Substitutions in a nanobody against a bacterial cupin domain protein

The starting design is a 118-residue nanobody, modelled with its CDR3 loop lying along a strand of the target, a bacterial cupin type-2 domain-containing protein. Every structure and every effect on binding described here comes from computation, and none from experiment.

Target sequence: MIAASIFDLPELIPDREILEILAQSQAIRLERIISTGQTTPRGQWYDQSEFEWVILLQGFAEISYEDGSQVNLQAGDYLLILPHQKHRVEFTSNNPPCIWLAIHYR

Starting nanobody sequence: EVQLVESGGGLVQPGGSLTLSCAASGSIGPMQDAAWYRQAPGKKRELVAGIYSSGKTEYMDSVKGRFTISRDNAKNSVYLQMNSLRAEDTAVYYCAAILVGDRVRLYWGQGTLVTVSS

Folding the sequences together gives this model.
Amino acid sequence: MIAASIFDLPELIPDREILEILAQSQAIRLERIISTGQTTPRGQWYDQSEFEWVILLQGFAEISYEDGSQVNLQAGDYLLILPHQKHRVEFTSNNPPCIWLAIHYR
Amino acid sequence: EVQLVESGGGLVQPGGSLTLSCAASGSIGPMQDAAWYRQAPGKKRELVAGIYSSGKTEYMDSVKGRFTISRDNAKNSVYLQMNSLRAEDTAVYYCAAILVGDRVRLYWGQGTLVTVSS
Repeated sequence: MIAASIFDLPELIPDREILEILAQSQAIRLERIISTGQTTPRGQWYDQSEFEWVILLQGFAEISYEDGSQVNLQAGDYLLILPHQKHRVEFTSNNPPCIWLAIHYR
Repeated sequence: EVQLVESGGGLVQPGGSLTLSCAASGSIGPMQDAAWYRQAPGKKRELVAGIYSSGKTEYMDSVKGRFTISRDNAKNSVYLQMNSLRAEDTAVYYCAAILVGDRVRLYWGQGTLVTVSS
């Protein structure tokens, strides 16, 4: 088993947001998300069946919800996204890149 | 569930050769970028070789001319041909791949041990 830092980024980073499964079981999926300025395409919403608890560990970001509410995040801030709560990423910082830890569960 | 399954590790004498293989199973999308990393005891994990979806490759300096990374998109697989092996190449080798489905995800294999010893 490798001890690793969530802040160590892979050298192969595409132009798209990268998700990495850090751990999972039948009950829970733990992912690191790396964002470097990506946003949700216009007219699109994330709509997922799982609970998502997510913390921003580095960077700055903005999330908006279908009801028109918006949240600005800085390092240390977290959200709980409910099943089928439509949301979109409005902004992610590139310098520094955003590093998120997300926990998906049912 | 998506899994990366590595094979081909083992014990080999200095100057010998091994081919490492990594196949993605349970994948819902193609392999975009892939790489081989290694970790020797007491050392940090380091990139050995990478291959992009374009076919472009990159290598760490100490393996250039000895190692070749390649891919087979039809099999969703990536390979590392290791020639002229040295004791310093002894490590656990890990496959890493970015797979594209509904999201873009980085996966790691469990690792395969390569030992170069007399």

Residues are numbered sequentially along each chain, without an antibody numbering scheme. The binder's Val104 and Leu106 form backbone hydrogen bonds with target Leu19, while its Arg103 and Arg105 form salt bridges with target Glu17 and Glu31, respectively. Binder Leu47, Tyr52 and Ile98 rest against a neighboring target loop at Glu11, Leu12 and Pro14, and binder Trp108 hydrogen-bonds to target Glu20. Each trial alters the best design so far, called the parent, and is compared with it.

The first trial puts isoleucine in place of Arg103, which pairs with target Glu17 and lies against Leu19. Predicted binding is weaker, and the starting design remains the parent. The variant cannot be placed reliably on the target, but losing the salt bridge is a plausible cost.

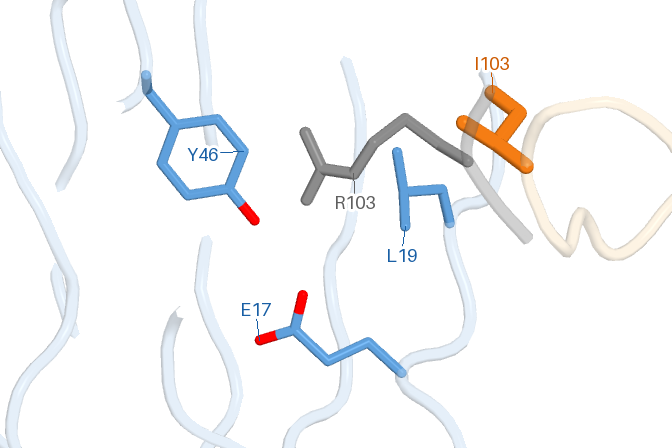
Isoleucine in place of binder Arg103, with the old side chain gray, the new one orange and target Glu17, Leu19 and Tyr46 blue. Each close-up shows one of several predicted models, with close polar atoms joined by dashes; the text counts only contacts that most of the models share.

The second trial has tyrosine in place of Arg103, offering a ring and a hydroxyl where arginine meets target Glu17 and Leu19. The substitution is computed to be unfavorable and is dropped. No dependable model of the complex results. Like isoleucine, tyrosine supplies nonpolar surface but no positive charge for the glutamate, which may be their shared shortcoming.

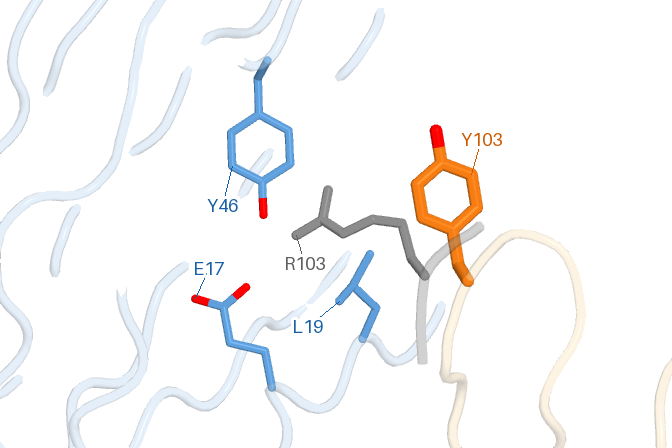
Tyrosine in place of binder Arg103, beside target Glu17, Leu19 and Tyr46.

The third trial combines alanine in place of Gly50 with leucine in place of Val104. The glycine, in CDR2, only grazes target Leu12, while the valine leans on target Arg16 and bonds to the Leu19 backbone. The pair is predicted to be deleterious and is set aside. Both substitutions add bulk, so crowding is possible, but the pose is uncertain and neither can be singled out.

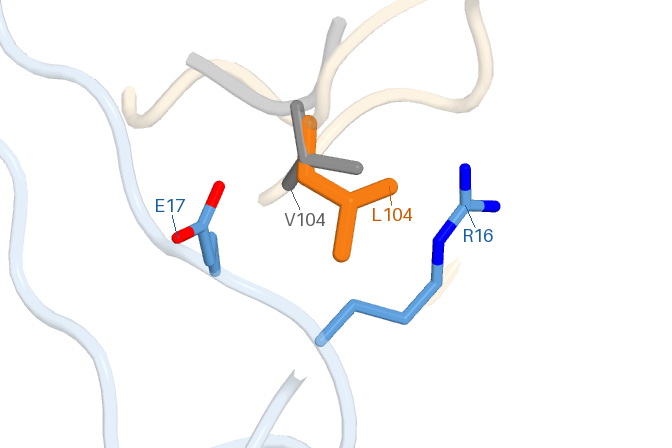
Leucine in place of binder Val104, near target Arg16 and Glu17.

The fourth trial puts tyrosine in place of Leu106, which sits against target Pro10 and Glu20 and bonds to the Leu19 backbone. Predicted binding is weaker, so leucine stays. The new contacts are unresolved, though a longer, rigid ring may be hard to fit where the two backbones run so close.

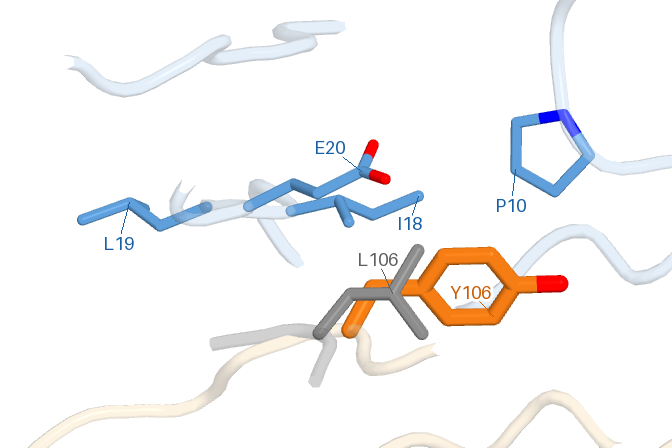
Tyrosine in place of binder Leu106, with target Pro10, Ile18, Leu19 and Glu20.

The fifth trial introduces lysine in place of Val104, the residue beside target Arg16 and the Leu19 backbone. This is computed to be unfavorable, and valine is retained. There is no trustworthy pose to inspect. Lysine would bring a positive charge toward the arginine and remove a beta-branched side chain of the kind that suits an extended backbone.

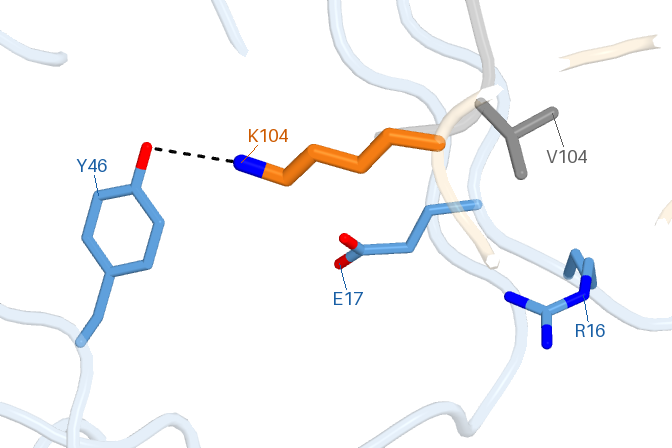
Lysine in place of binder Val104, with target Arg16, Glu17 and Tyr46.

The sixth trial has phenylalanine in place of Arg103 and lysine in place of Arg105. Both arginines touch target Leu19 and form salt bridges, and the second also lies near the like charge of target Arg29. The combination is predicted to be deleterious and is not kept. Its placement is uncertain. The result fits the earlier losses at position 103, leaving lysine's own effect unknown.

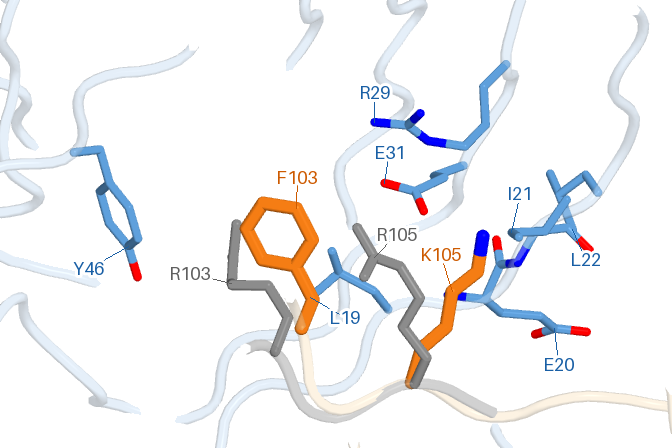
Binder Phe103 and Lys105 in place of arginines, overlaid on the parent's pose with target Leu19, Glu20, Arg29 and Glu31 among the residues drawn.

In the seventh trial, threonine stands in place of Arg103 and asparagine in place of Val104, changing the side chains that meet target Glu17, Leu19 and Arg16. Predicted binding is weaker, and the parent is unchanged. No clear binding mode emerges. These small polar residues give up both a charge and nonpolar surface, and either loss could matter.

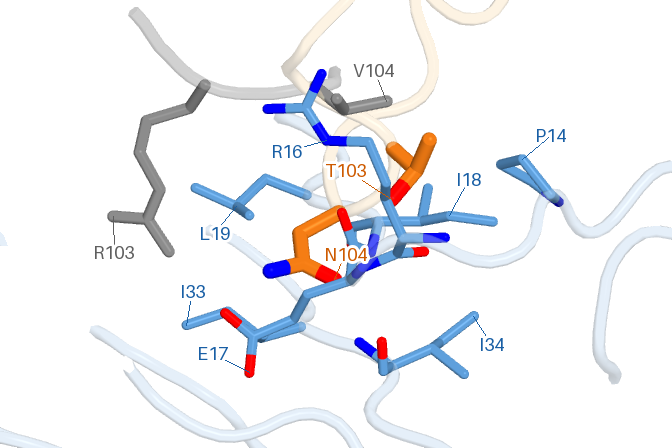
Binder Thr103 and Asn104 in place of arginine and valine, overlaid on the parent's pose near target Arg16, Glu17, Ile18 and Leu19.

The eighth trial puts histidine in place of Leu106, the neighbor of target Pro10 and Glu20. It is computed to be unfavorable and is discarded. The complex is again poorly defined. Taken with tyrosine, this suggests that the site suits an aliphatic side chain better than a flat ring bearing polar atoms.

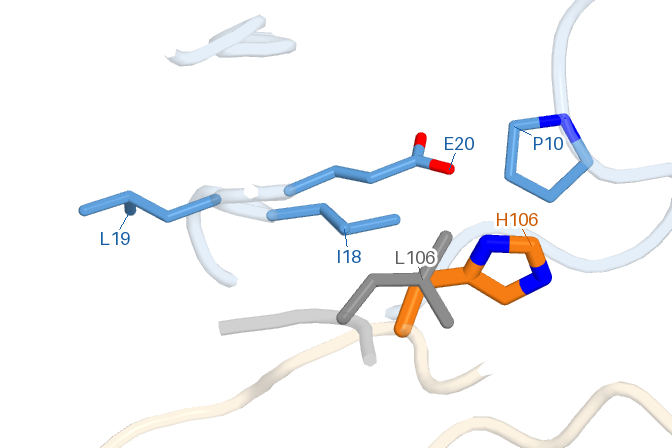
Histidine in place of binder Leu106, with target Pro10, Ile18, Leu19 and Glu20.

The ninth trial pairs isoleucine in place of Val104, next to target Arg16, with lysine in place of Arg105, the partner of target Glu31. Together they are predicted to be deleterious, and neither is carried forward. Both preserve the chemical character of the old residue, and without a reliable pose the loss is unexplained.

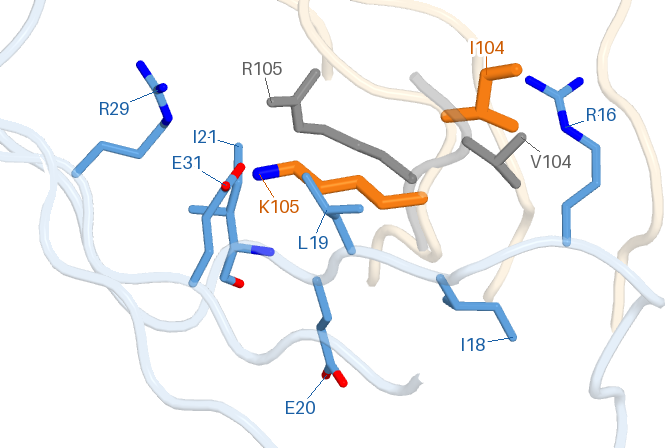
Binder Ile104 and Lys105 in place of valine and arginine, overlaid on the parent's pose near target Arg16, Leu19, Arg29 and Glu31.

The tenth trial has leucine in place of Tyr52 and tyrosine in place of Arg105. The old tyrosine, in CDR2, rests on target Leu12, while the arginine touches target Leu19 and pairs with Glu31 close to Arg29. Predicted binding is much stronger, and this variant becomes the parent. Binder Leu52 makes no consistent contact, and Tyr105 lies against target Leu19. A neutral ring may preserve packing while relieving repulsion from Arg29, enough to outweigh the lost salt bridge, but the gain belongs to the pair.

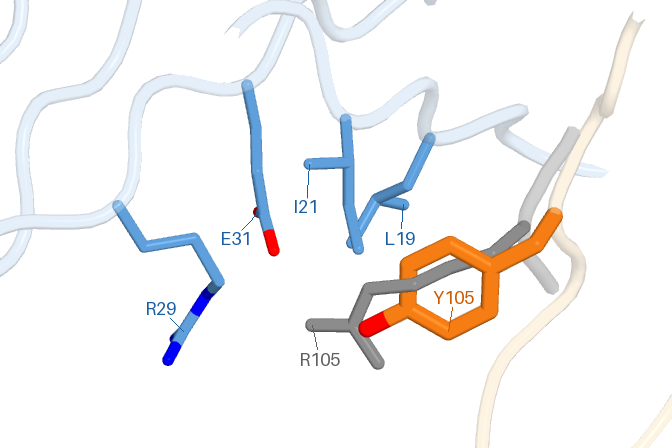
Tyrosine in place of binder Arg105, with target Leu19, Ile21, Arg29 and Glu31.

The eleventh trial puts leucine in place of Gln32, a CDR1 residue that just brushes target Pro14. The substitution is predicted to be beneficial and joins the parent. Leucine now sits firmly against Pro14, and binder Val104 gains contact with target Ile18. The nonpolar proline ring is probably better matched by a hydrocarbon side chain than by an amide.

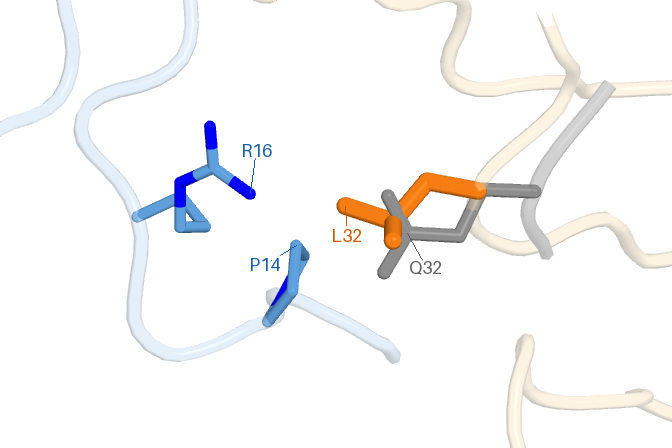
Leucine in place of binder Gln32, near target Pro14 and Arg16.

The twelfth trial has phenylalanine in place of Glu58, a CDR2 residue in marginal contact with target Leu12. It is computed to be unfavorable, so glutamate stays. The ring does settle against Leu12, and binder Tyr37 trades its hydrogen bond to the target Glu11 backbone for another with the same residue. These contacts do not clearly explain the loss, and added nonpolar contact evidently need not help.

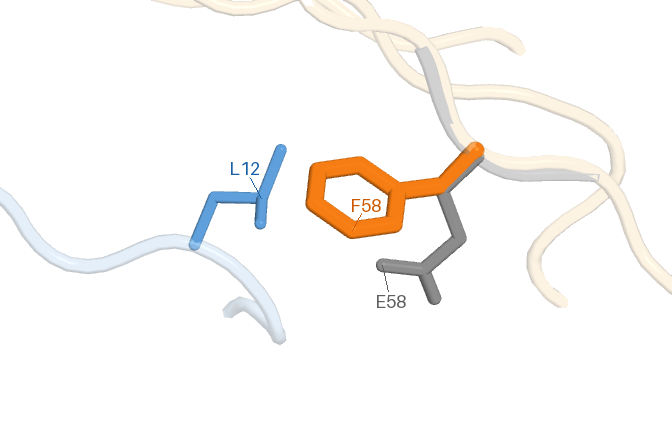
Phenylalanine in place of binder Glu58 beside target Leu12, with the parent overlaid on the variant's pose.

The thirteenth trial introduces arginine in place of Ile98, a CDR3 residue that touches target Pro14 and Ile18 in this parent. Predicted binding is much weaker, and the substitution is rejected. The variant has no well-defined position on the target. Burying a charge against this nonpolar patch is the likely penalty.

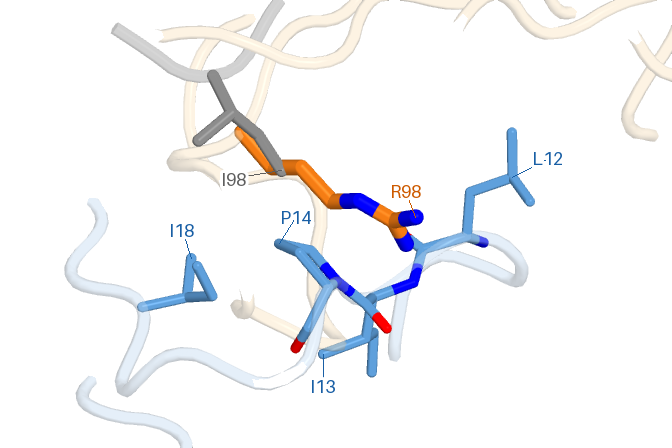
Arginine in place of binder Ile98, overlaid on the parent's pose with target Leu12, Ile13, Pro14 and Ile18.

The fourteenth trial combines serine in place of Asp33, which skims target Pro14 from CDR1, with valine in place of Ile98, which meets Pro14 and Ile18. The pair is predicted to be about neutral, and the parent stands. Valine keeps Pro14 but loses Ile18, serine lightly contacts target Leu12 and Pro14, and binder Tyr37 gains a hydrogen bond to target Glu11. Small gains and losses may cancel, or neither substitution may matter much.

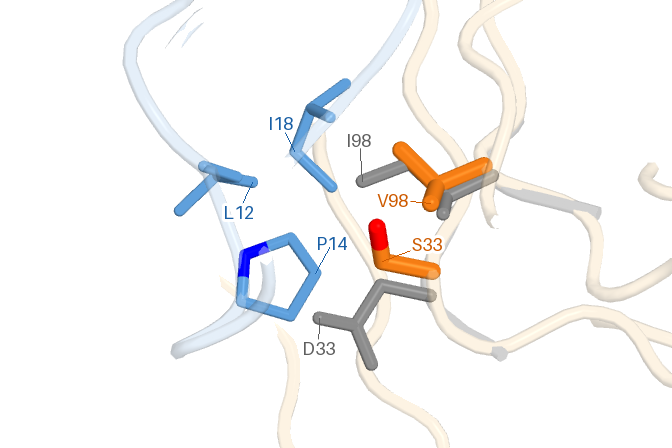
Binder Ser33 and Val98 in place of aspartate and isoleucine, with target Leu12, Pro14 and Ile18.

The fifteenth trial puts glutamate in place of Tyr105, which in this parent lies over target Leu19 and Ile21 and hydrogen-bonds to Glu31. This is computed to be strongly unfavorable, and tyrosine is kept. No credible pose is available, but glutamate would remove the ring's packing and set a negative charge near Glu31.

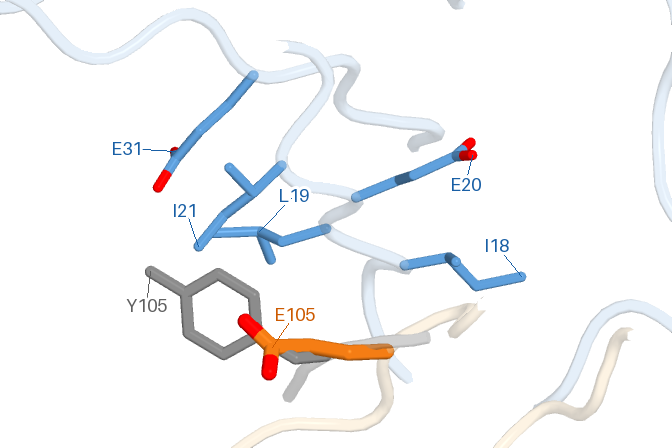
Glutamate in place of binder Tyr105, with target Ile18, Leu19, Glu20, Ile21 and Glu31.

The sixteenth trial has phenylalanine in place of Ile98, the side chain against target Pro14 and Ile18. Predicted binding is stronger, and the variant becomes the parent. The ring keeps those contacts and also reaches target Leu12 and Ile13. In the binder framework, Tyr37 gains contact with target Pro10 and a hydrogen bond to the Leu12 backbone, and Arg45 forms a salt bridge with target Asp8. A larger nonpolar side chain appears to fill the space between the target's loop and strand, perhaps seating the framework better too.

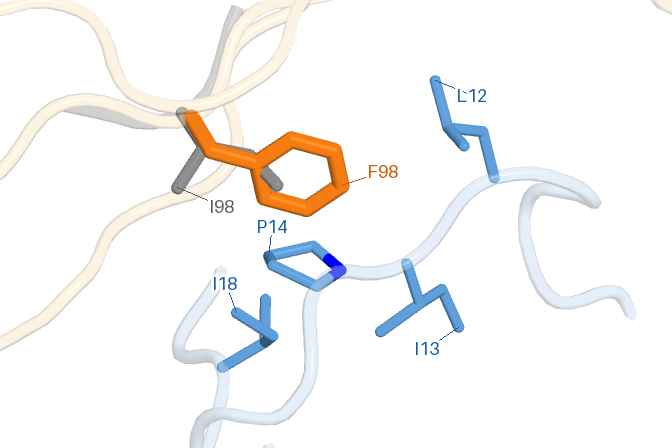
Phenylalanine in place of binder Ile98, with target Leu12, Ile13, Pro14 and Ile18.

The seventeenth trial puts tyrosine in place of Ala34, a CDR1 residue that scarcely reaches target Leu12. It is predicted to be strongly deleterious, and alanine stays. The tyrosine finds no stable target contact, and the nanobody shifts. Binder Tyr37 loses target Pro10 and its bonds to the Glu11 and Leu12 backbone, while binder Glu1, Gln39 and Gly101 pick up target Gln24, Ile2 and Arg16, respectively. The parent's arrangement probably has no room for a ring here.

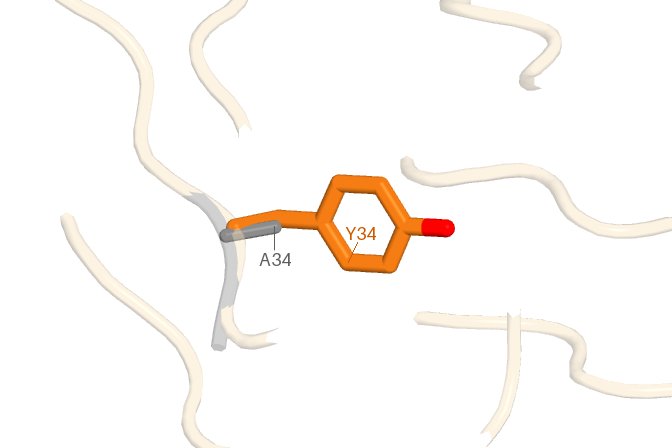
Tyrosine in place of binder Ala34, with the parent overlaid on the variant's pose and no target residue near enough to draw.

The eighteenth trial has histidine in place of Tyr105, which rests on target Leu19, and phenylalanine in place of Leu106, which meets target Pro10 and Glu20. Predicted binding is much weaker, and both are dropped. The pose is unresolved. The result agrees with the other rings tried at position 106, although histidine may also cover Leu19 less well.

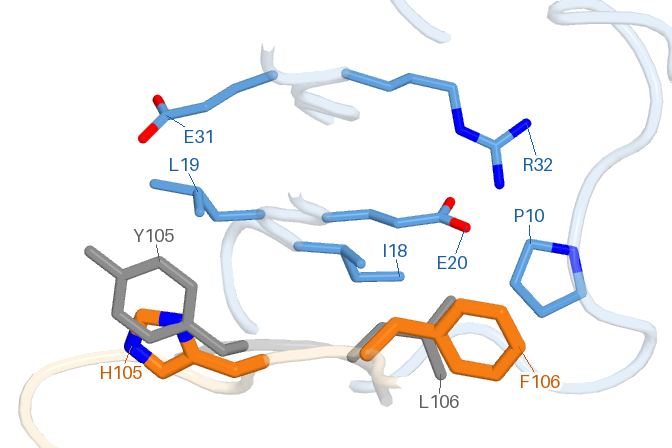
Binder His105 and Phe106 in place of tyrosine and leucine, with target Pro10, Ile18, Leu19, Glu20, Glu31 and Arg32.

The nineteenth trial puts arginine in place of Tyr105 and asparagine in place of Leu106, again changing the residues against target Leu19, Pro10 and Glu20. The pair is computed to be strongly unfavorable, and the parent is retained. Its contacts cannot be assigned with confidence. Arginine may restore the repulsion from target Arg29 and asparagine may forfeit nonpolar packing, but their shares cannot be separated.

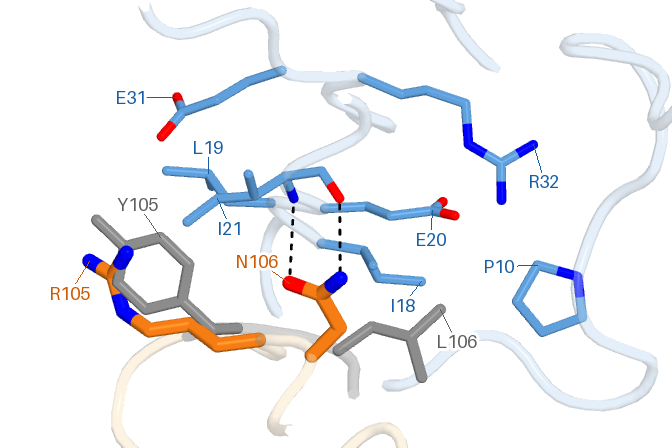
Binder Arg105 and Asn106 in place of tyrosine and leucine, with target residues including Pro10, Leu19, Glu20 and Glu31.

The best design overall is the variant from the sixteenth trial, whose predicted binding is much stronger than that of the start and whose interface is modelled with confidence. It carries leucine in place of Gln32, leucine in place of Tyr52, phenylalanine in place of Ile98 and tyrosine in place of Arg105.

Final nanobody sequence: EVQLVESGGGLVQPGGSLTLSCAASGSIGPMLDAAWYRQAPGKKRELVAGILSSGKTEYMDSVKGRFTISRDNAKNSVYLQMNSLRAEDTAVYYCAAFLVGDRVYLYWGQGTLVTVSS

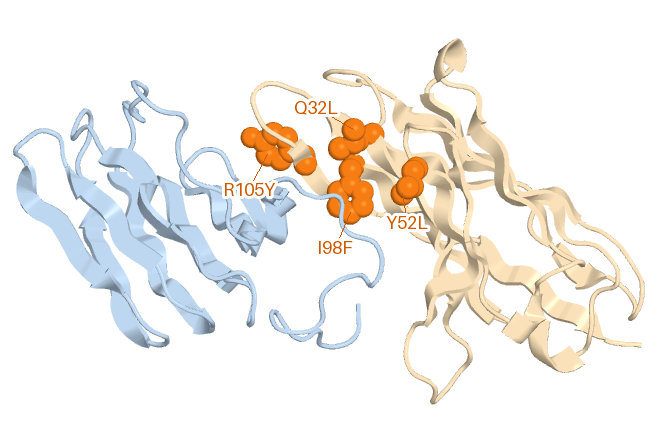
The whole final complex, with the target pale blue, the binder pale orange and side chains that differ from the start as orange spheres.

The predictions favor a binder whose CDR3 pairs with the backbone of target Leu19 through positions 104 and 106. Along that stretch they favor arginine at 103 for target Glu17, compact valine at 104 against target Arg16 and Ile18, and aliphatic leucine at 106 against target Pro10 and Glu20. At 105 they favor neutral tyrosine over target Leu19, though its advantage over the starting arginine is tied to the accompanying Leu52.

Against the target loop, the predictions favor nonpolar side chains: phenylalanine at binder position 98, spanning target Leu12, Ile13 and Pro14 and the strand residue Ile18, and leucine at 32 on Pro14. The binder's framework residues Tyr37, Arg45, Leu47 and Trp108 complete the modelled interface, though no trial varies them. The binder changes to avoid are removal of the charge at 103, arginine at 98, lysine at 104, glutamate at 105, rings at 106, and bulky aromatics at 34 or 58.